# A minibinder against a YD repeat-containing protein

The binder covers a broad face of beta strands and bordering loops on a YD repeat-containing protein from Acetobacteroides hydrogenigenes. Aromatic and aliphatic side chains lie there among polar and charged ones.

Target sequence: MLITTTKTYGLTGNVEYVSEKIEKVTLAKDWNYTIDTKEPYCFISNKYFNRNGVVDSVVYLNKDSILLSKVLYNYNNDDNKGIFSIQYNNIGKKIYENICVNQEDSIAYFKTINADNKDIESKSWTKIVNNKTVWQKSENVKSKLISEWIYKIDNNGQDIEIKTKNSFDKKQNINIVKIKYIEYDKCGNWTKRIEFNDSDKNASLVKTRLIKYYE

The starting design has 94 residues and three helices: MTRRERAIKRLLRRALRLFLRVHLGMDDDDDSDDDFDDDDIDALVEVVYERFLKQRDDRLDDDDDLDDDEEDEISDELLFVVLFFFMGPAIAIL

Predicted starting complex, target first:
Amino acid sequence: MLITTTKTYGLTGNVEYVSEKIEKVTLAKDWNYTIDTKEPYCFISNKYFNRNGVVDSVVYLNKDSILLSKVLYNYNNDDNKGIFSIQYNNIGKKIYENICVNQEDSIAYFKTINADNKDIESKSWTKIVNNKTVWQKSENVKSKLISEWIYKIDNNGQDIEIKTKNSFDKKQNINIVKIKYIEYDKCGNWTKRIEFNDSDKNASLVKTRLIKYYE
Amino acid sequence: MTRRERAIKRLLRRALRLFLRVHLGMDDDDDSDDDFDDDDIDALVEVVYERFLKQRDDRLDDDDDLDDDEEDEISDELLFVVLFFFMGPAIAIL
């Protein structure tokens, strides 16, 4: 059964929640950076875990901590079939259901259902090896856009490289994002990392985490 | 198509291009042509616009959002909708 846990996000310890902020930066020498104010790009996700390390919900916020969306997870499905998660908009209205259709050979297949009209909005595939996502693909049904992510993971279970591609790139380029870990907390979990985009230095991201643990 | 819808779609097109550069490495420098077909971007704008309408409460006063000063900045909601359109179905991206 596919279950999203602390290990899915490379976390160790009895984590209660993680608040992660993503900001667009311009890289300078020696991994120094400045926040990009010309093209602002800032989001916050708060992931909440139960005492067994399973994620129960994620809350997405803007830079001013105003609610954008919420996702609730459901793990009561037999054989990884049925509703896996539900997405709600900023006023608490259900807008999408993510349904796990099946899981074979470490690949889980999902459909995203429009909660209003029941149309299939997208299809997605996720491959998990040793509790880590190593590959993902999504297809948007109406636009036919296909996006793909390939994750390279080091011996410690940390993401070190993300390759991306999409079907609308006429040159069929593979984009490569490299990851540099900058700060760690006392439990050994990273709290700051830089995601470096080889093709555009102004497209680099910094991710920072505030991690709270159960007693 | 209303004036409000046209303005939102113009900003959404800019948000899509930003996302594609940041996350998918699609270069749009001055000498770059045909990285994207304009028809493909137009199709994405239409699909993502429908998602924007679901994400935001339609009962907000949209007259204030699109008055004469014509906000040229991409809102946090537009960027989030684009981000989640590409990455939200994949469980471990966000």
């Amino acid at each position: 059964m596919l279950i999203t846990t602390t290990k899915t996000y490379g976390l160790t310890g009895n984590v209660e929640y993680v608040s992660e902020k993503i900001e667009k930066v311009t890289l300078a020498k020696d991994w120094n950076y400045t926040i990009d104010t010309k093209e602002p790009y800032c989001f916050i996700s708060n992931k909440y875990f139960n005492r067994n390390g399973v994620v129960d919900s994620v809350v997405y916020l803007n830079k001013d901590s105003i609610l954008l969306s919420k996702v609730l997870y459901n793990y009561n499905n037999d054989d990884n079939k049925g509703i896996f998660s539900i997405q709600y908009n900023n006023i608490g209205k259900k807008i999408y259901e993510n349904i796990c259709v099946n899981q074979e050979d470490s690949i889980a297949y999902f459909k995203t259902i429009n909660a209003d009209n029941k149309d299939i909005e997208s299809k997605s595939w996720t491959k998990i090896v040793n509790n880590k996502t190593v590959w993902q693909k999504s297809e948007n049904v109406k636009s036919k856009l296909i996006s793909e992510w390939i994750y390279k993971i080091d011996n410690n279970g940390q993401d070190i490289e993300i390759k991306t591609k999409n079907s609308f790139d006429k040159k069929q380029n593979i984009n490569i994002v490299k990851i540099k870990y900058i700060e760690y907390d006392k439990c050994g979990n990273w709290t700051k990392r830089i995601e470096f985009n080889d093709s555009d230095k102004n497209a680099s991201l910094v991710k920072t985490r505030l991690i709270k643990y159960y007693e | 198509m209303t004036r409000r819808e046209r303005a939102i779609k113009r900003l959404l097109r800019r948000a899509l291009r930003l996302f594609l550069r940041v996350h998918l490495g699609m270069d749009d420098d001055d000498d770059s042509d045909d990285d994207f077909d304009d028809d493909d971007i137009d199709a994405l704008v239409e699909v993502v616009y429908e998602r924007f309408l679901k994400q935001r409460d339609d009962r907000l006063d949209d007259d204030d959002d699109l008055d004469d000063d014509e906000e040229d900045e991409i809102s946090d909601e537009l960027l989030f909708v684009v981000l989640f359109f590409f990455m939200g179905p994949a469980i471990a991206i966000l």

All structures here are computed, and each effect comes from comparing predictions, with nothing measured. Every trial alters the binder's running best, and substitutions carry forward only when they improve on it.

## The first loop and second helix

Is phenylalanine 36 to valine worth making?

Result: Not for binding, as no change is expected. Both side chains rest against the target's Phe168, so this loop position seems not to need an aromatic ring.

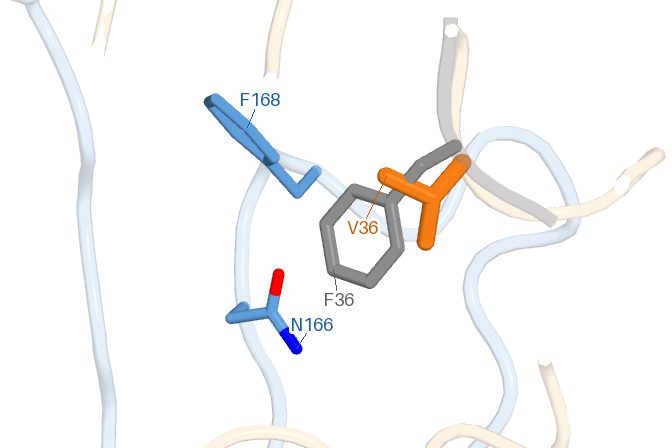
Phenylalanine 36 to valine near target Asn166 and Phe168, with the old side chain gray, the new one orange and target residues blue. Each close-up shows one of several predicted models, with close polar atoms joined by dashes; the discussion ignores those that don't recur across predictions.

How does aspartate 40 to glutamate affect complex formation?

Result: It is predicted to be unaffected. In the second helix, the longer acid keeps the packing on target Phe168 but loses the salt bridge to Lys170, apparently at little cost.

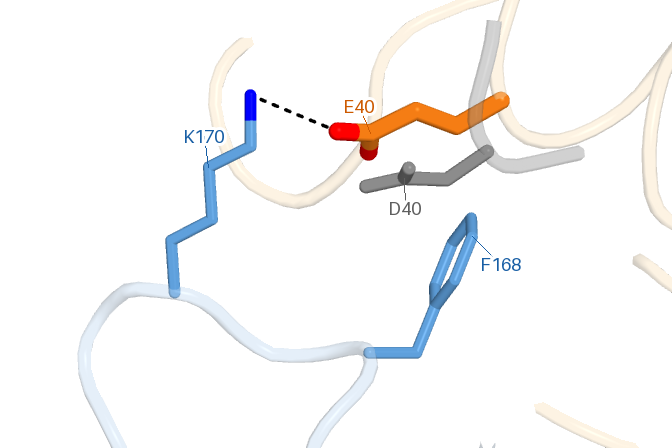
Aspartate 40 to glutamate, with target Phe168 and Lys170.

How does aspartate 37 to lysine compare with the running best?

Result: It probably matches it. The loop aspartate lies against target Lys170, whereas lysine finds no steady partner, suggesting a dispensable contact.

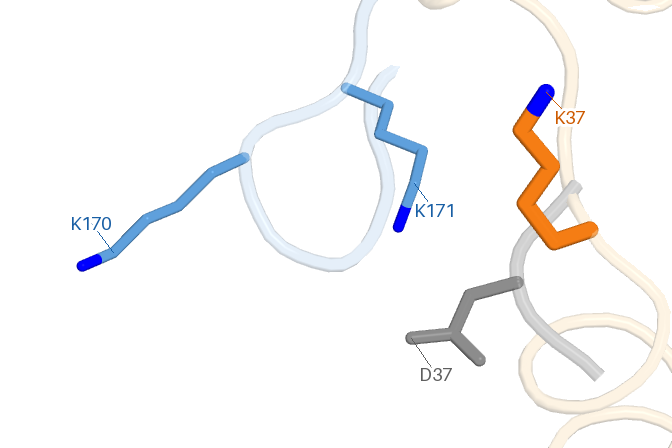
Aspartate 37 to lysine, with target Lys170 and Lys171.

## Along the helices and their flanking loops

What is the net effect of arginine 56 to proline together with phenylalanine 85 to methionine?

Result: A net loss in binding is predicted. Arginine, ending the second helix, only grazes target Asn90, and proline has no steady contact. In the third helix, methionine keeps target Leu145 but loses Asn140, and the binder shifts. Proline may disturb its helix, or the ring may be missed; this trial cannot separate the two.

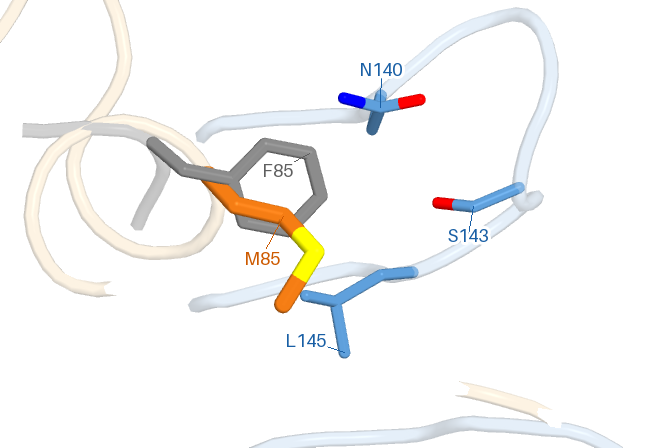
Phenylalanine 85 to methionine, with target Asn140, Ser143 and Leu145.

True or false: arginine 21 to methionine changes binding very little.

Result: True, in the prediction. This first-helix arginine forms salt bridges with target Glu39 and Asp200 but sits near the like-charged Lys24. Methionine packs on Ala203 instead, perhaps offsetting lost attraction with reduced repulsion.

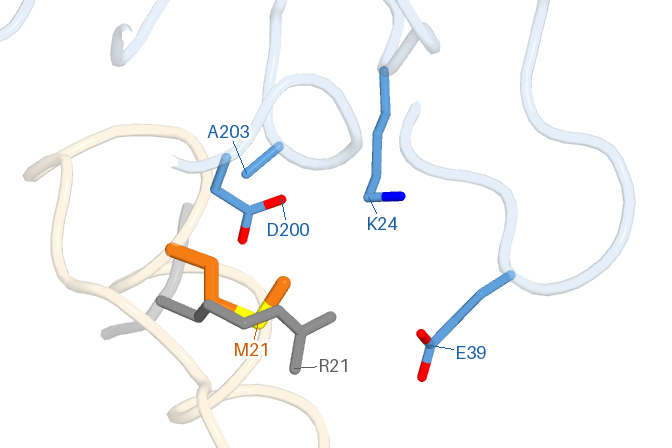
Arginine 21 to methionine, with target Lys24, Glu39, Asp200 and Ala203.

Briefly, what should we expect from aspartate 34 to lysine with aspartate 37 to glutamate?

Result: No effect on binding is expected. Loop position 34 only brushes the target either way, while position 37 trades target Lys170 for neighbouring Lys171.

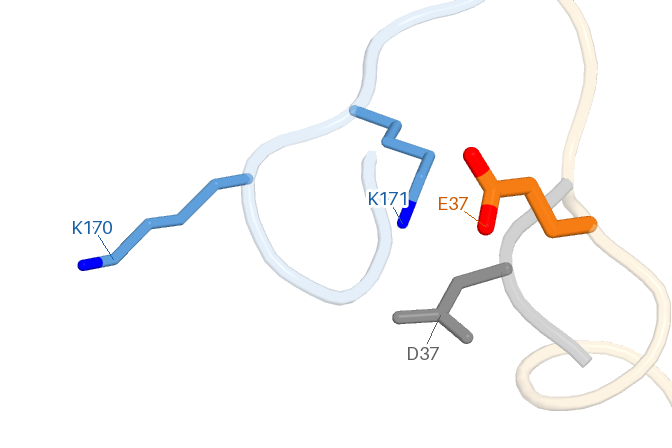
Aspartate 37 to glutamate, with target Lys170 and Lys171.

Would aspartate 37 to leucine be worthwhile?

Result: Probably not, since predicted binding holds level. Leucine leaves target Lys170 for Phe168, while binder Phe36 loses that ring. One hydrophobic contact seems simply to replace another.

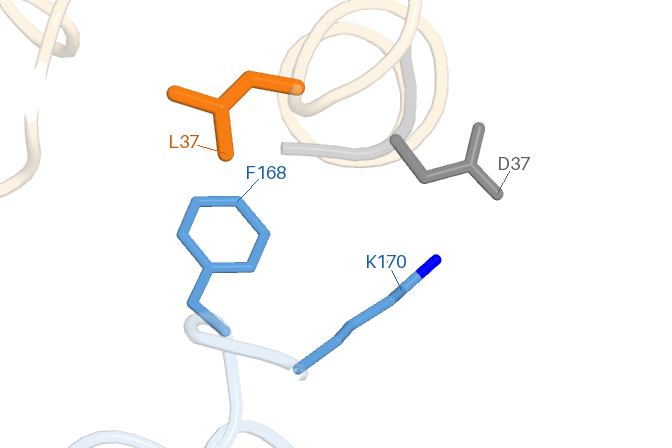
Aspartate 37 to leucine, with target Phe168 and Lys170.

What happens to complex formation with leucine 24 to asparagine and alanine 92 to leucine?

Result: The pair is predicted to leave it unaffected. In the first helix, asparagine exchanges packing on target Thr164 and Asn166 for a hydrogen bond to Thr164, a reasonable partner for an amide. In the tail, leucine gives up alanine's contact with target Thr133 and just skims Thr4.

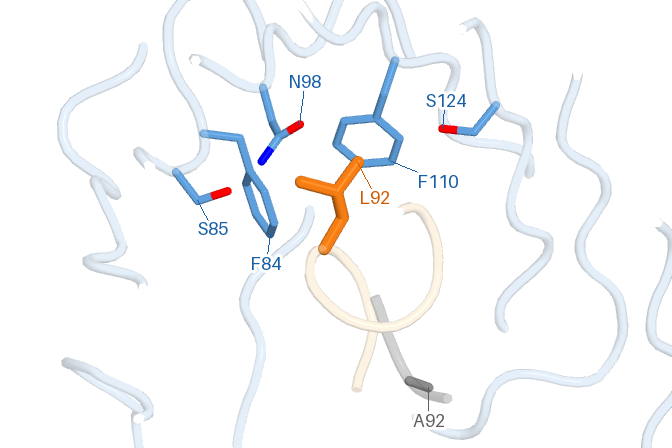
Alanine 92 to leucine, with the old binder laid onto the new pose and target Phe84, Asn98 and Phe110 among the residues drawn.

How does glutamine 55 to tryptophan measure up against the running best?

Result: It probably performs about the same. This second-helix glutamine hydrogen-bonds to the backbone of target Leu68 and packs on Asn89. Tryptophan spreads across Ser69, Asn89 and Ile95, with a backbone hydrogen bond to Asn89. However, binder Lys54 loses its contacts with target Asn89, Ile95 and Tyr96, so the bulky ring may gain at its neighbour's expense.

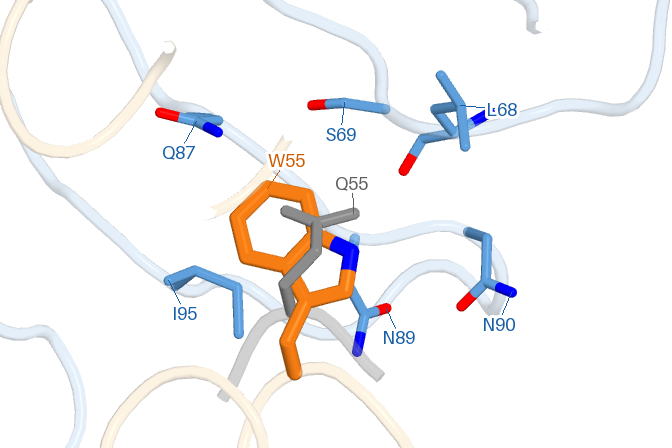
Glutamine 55 to tryptophan, with target Leu68, Ser69, Asn89 and Ile95.

On balance, what does valine 22 to arginine do to binding?

Result: A large net loss is predicted. Valine, in the first helix, nestles against target Lys24, Ala203 and Leu205, with a backbone hydrogen bond to Asn197. Arginine abandons these contacts and brings positive charge near Lys24. It pairs with target Glu39, but binder Arg21 loses that partner and the binder moves. The site seems to suit a compact, nonpolar side chain.

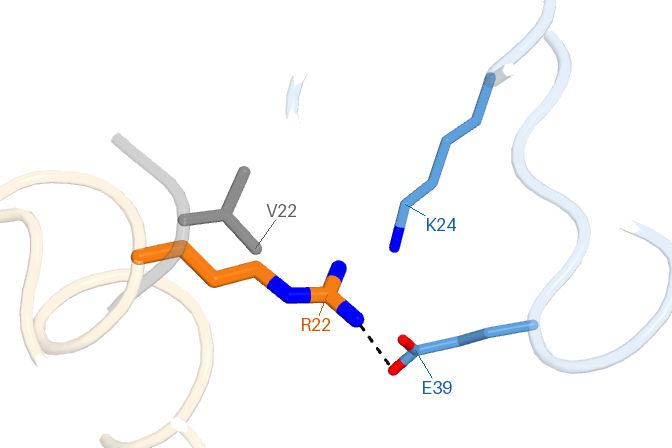
Valine 22 to arginine, with target Lys24 and Glu39 and the old binder laid onto the new pose.

## Around the target's Leu145 and Phe168

True or false: leucine 44 to methionine makes little difference to binding.

Result: True, as modelled. Leucine, in the second helix, packs on target Leu145 and Phe168. Methionine retains only Phe168, which appears to be enough.

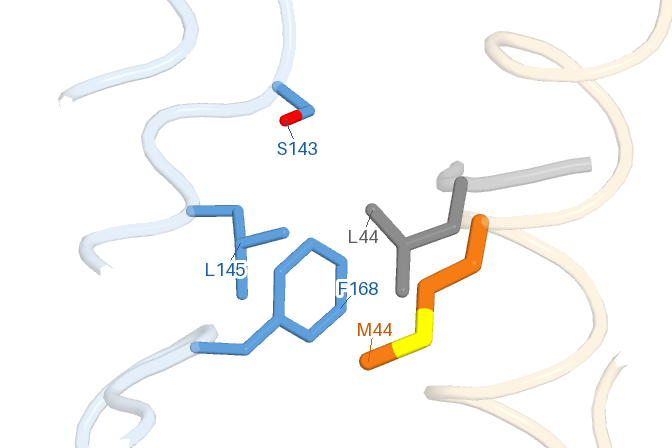
Leucine 44 to methionine, with target Ser143, Leu145 and Phe168.

In short, what is the likely effect of leucine 44 to glutamine?

Result: It is expected to diminish binding. Glutamine leaves both hydrophobic partners to hydrogen-bond with the backbone of target Ser143, and the binder shifts. Since similarly sized methionine is tolerated, polarity is the likely problem.

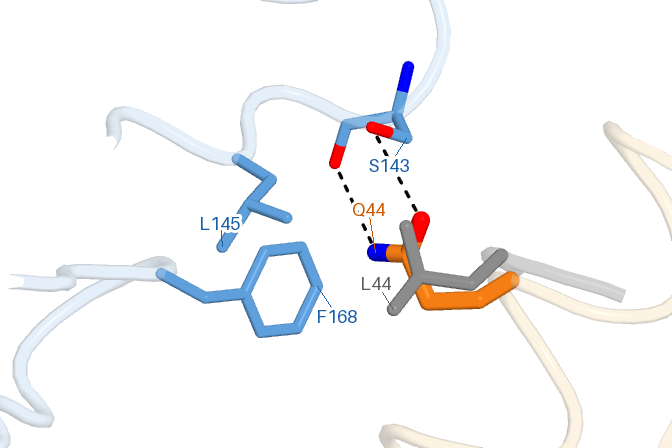
Leucine 44 to glutamine, with target Ser143, Leu145 and Phe168.

Is anything gained by aspartate 40 to serine?

Result: No change in binding is expected. Serine still touches target Phe168 without the salt bridge to Lys170, further evidence that the charge is optional.

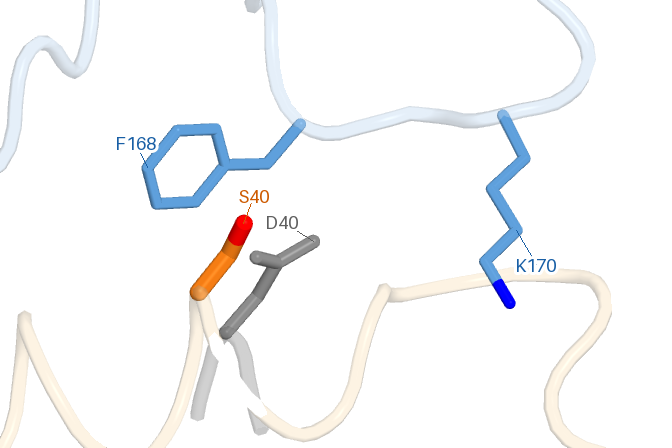
Aspartate 40 to serine, with target Phe168 and Lys170.

How does the complex fare with leucine 24 to valine and leucine 44 to glycine?

Result: Its formation is predicted to be disfavoured. Valine keeps target Asn166 and swaps Thr164 for Asn173, while glycine loses both Leu145 and Phe168. Glycine also tends to destabilize helices. The glutamine result makes position 44 the likelier cause, though neither substitution is tested alone.

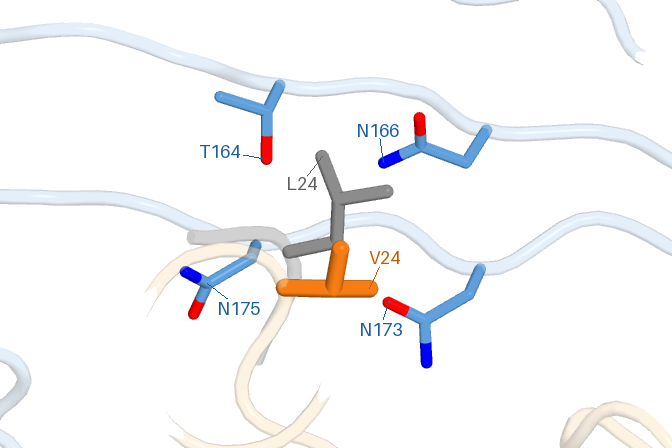
Leucine 24 to valine, with target Thr164, Asn166, Asn173 and Asn175.

Where does aspartate 40 to tyrosine stand relative to the running best?

Result: Probably level with it. Tyrosine packs on target Phe168 and gives up the Lys170 salt bridge, while binder Phe36 loses its contact with Phe168. Extra bulk seems to add nothing here.

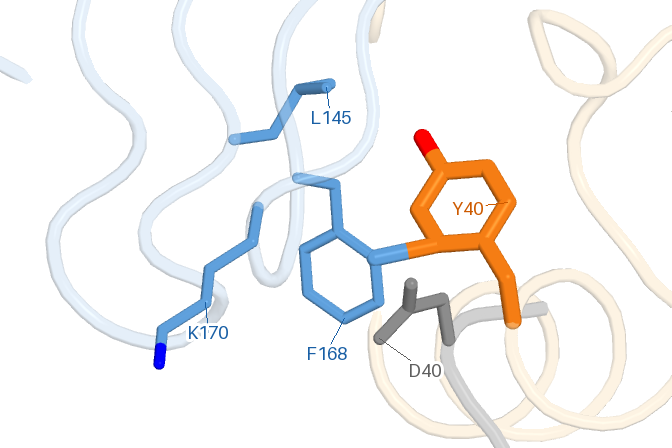
Aspartate 40 to tyrosine, with target Leu145, Phe168 and Lys170.

## The target's Ile95 patch and the binder's loops

What is the net effect of glutamine 55 to methionine?

Result: A net gain in binding is predicted, and this becomes the running best. Methionine gives up glutamine's contacts with target Leu68 and Asn89 to pack on Ile95. Tryptophan reaches Ile95 too, so the advantage may lie in a slim, flexible chain that leaves room for binder Lys54. The binder also shifts, so distant contacts may contribute.

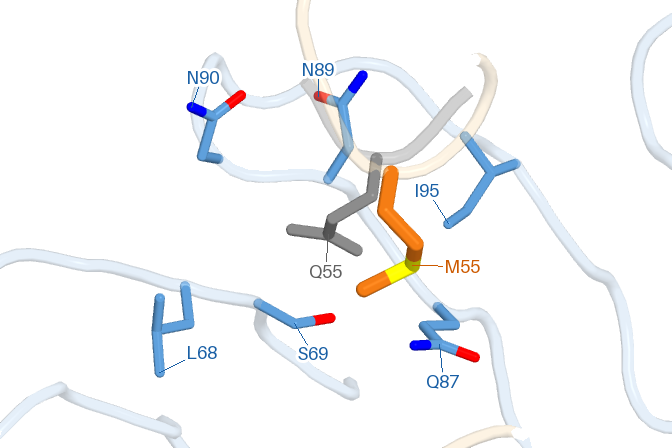
Glutamine 55 to methionine, with target Leu68, Asn89 and Ile95.

True or false: with Met55 in place, aspartate 35 to asparagine plus isoleucine 91 to proline hardly changes binding.

Result: False; predicted binding improves, and both substitutions carry forward. In the running best, loop residue Asp35 only grazes target Lys171 and Asn173. Asparagine hydrogen-bonds to target Asp169, which an acid would tend to repel, and pairs backbone to backbone with Lys170. In the tail, proline loses isoleucine's packing and backbone hydrogen bond with target Tyr60, though it may stiffen the chain. The binder shifts again, and neither substitution can be credited alone.

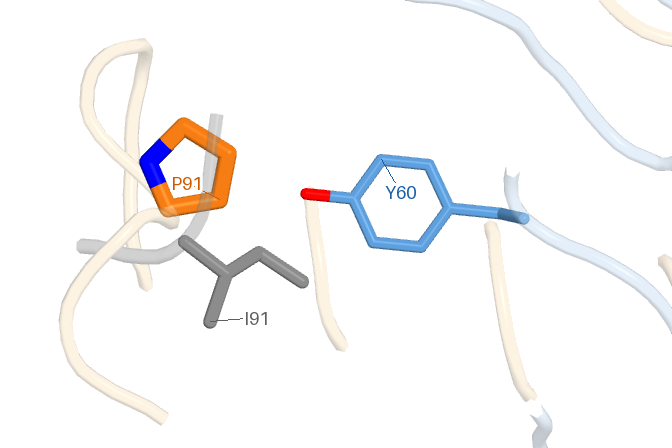
Isoleucine 91 to proline, with target Tyr60.

## The whole interface

The overall best carries Asn35, Met55 and Pro91, and is predicted to bind better than the start, with a confidently modelled interface: MTRRERAIKRLLRRALRLFLRVHLGMDDDDDSDDNFDDDDIDALVEVVYERFLKMRDDRLDDDDDLDDDEEDEISDELLFVVLFFFMGPAPAIL

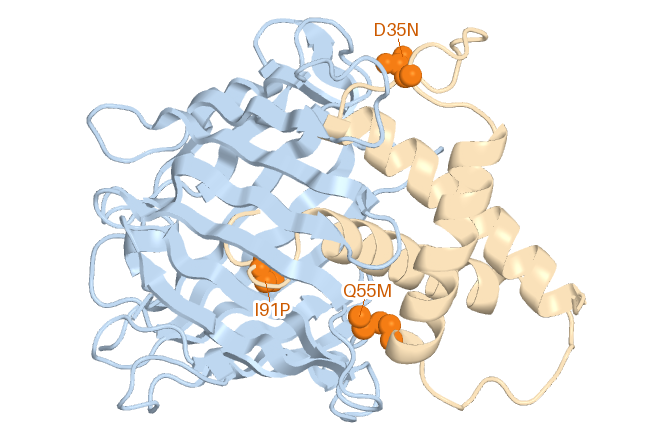
The final complex, with the target pale blue, the binder pale orange and side chains that differ from the start as orange spheres.

The predictions favor a compact, nonpolar residue at binder position 22, against target Lys24 and Leu205, and leucine or methionine at 44, against Phe168. At 55 they favor methionine, reaching target Ile95. Asn35 and Pro91 are supported only as a pair, while positions 21, 36, 37 and 40 tolerate the alternatives tried.

Other modelled contacts are not tested by substitution. Binder His23 hydrogen-bonds to target Tyr41, and binder Lys54 forms a salt bridge with target Asp116. The third helix lays Leu79, Phe80 and Leu83 on target Phe43.

The predictions argue most strongly against arginine at 22, and also against glutamine at 44, Gly44 combined with Val24, and Pro56 combined with Met85. On this surface, they favor preserving fitted hydrophobic packing over trading it for a new salt bridge or hydrogen bond.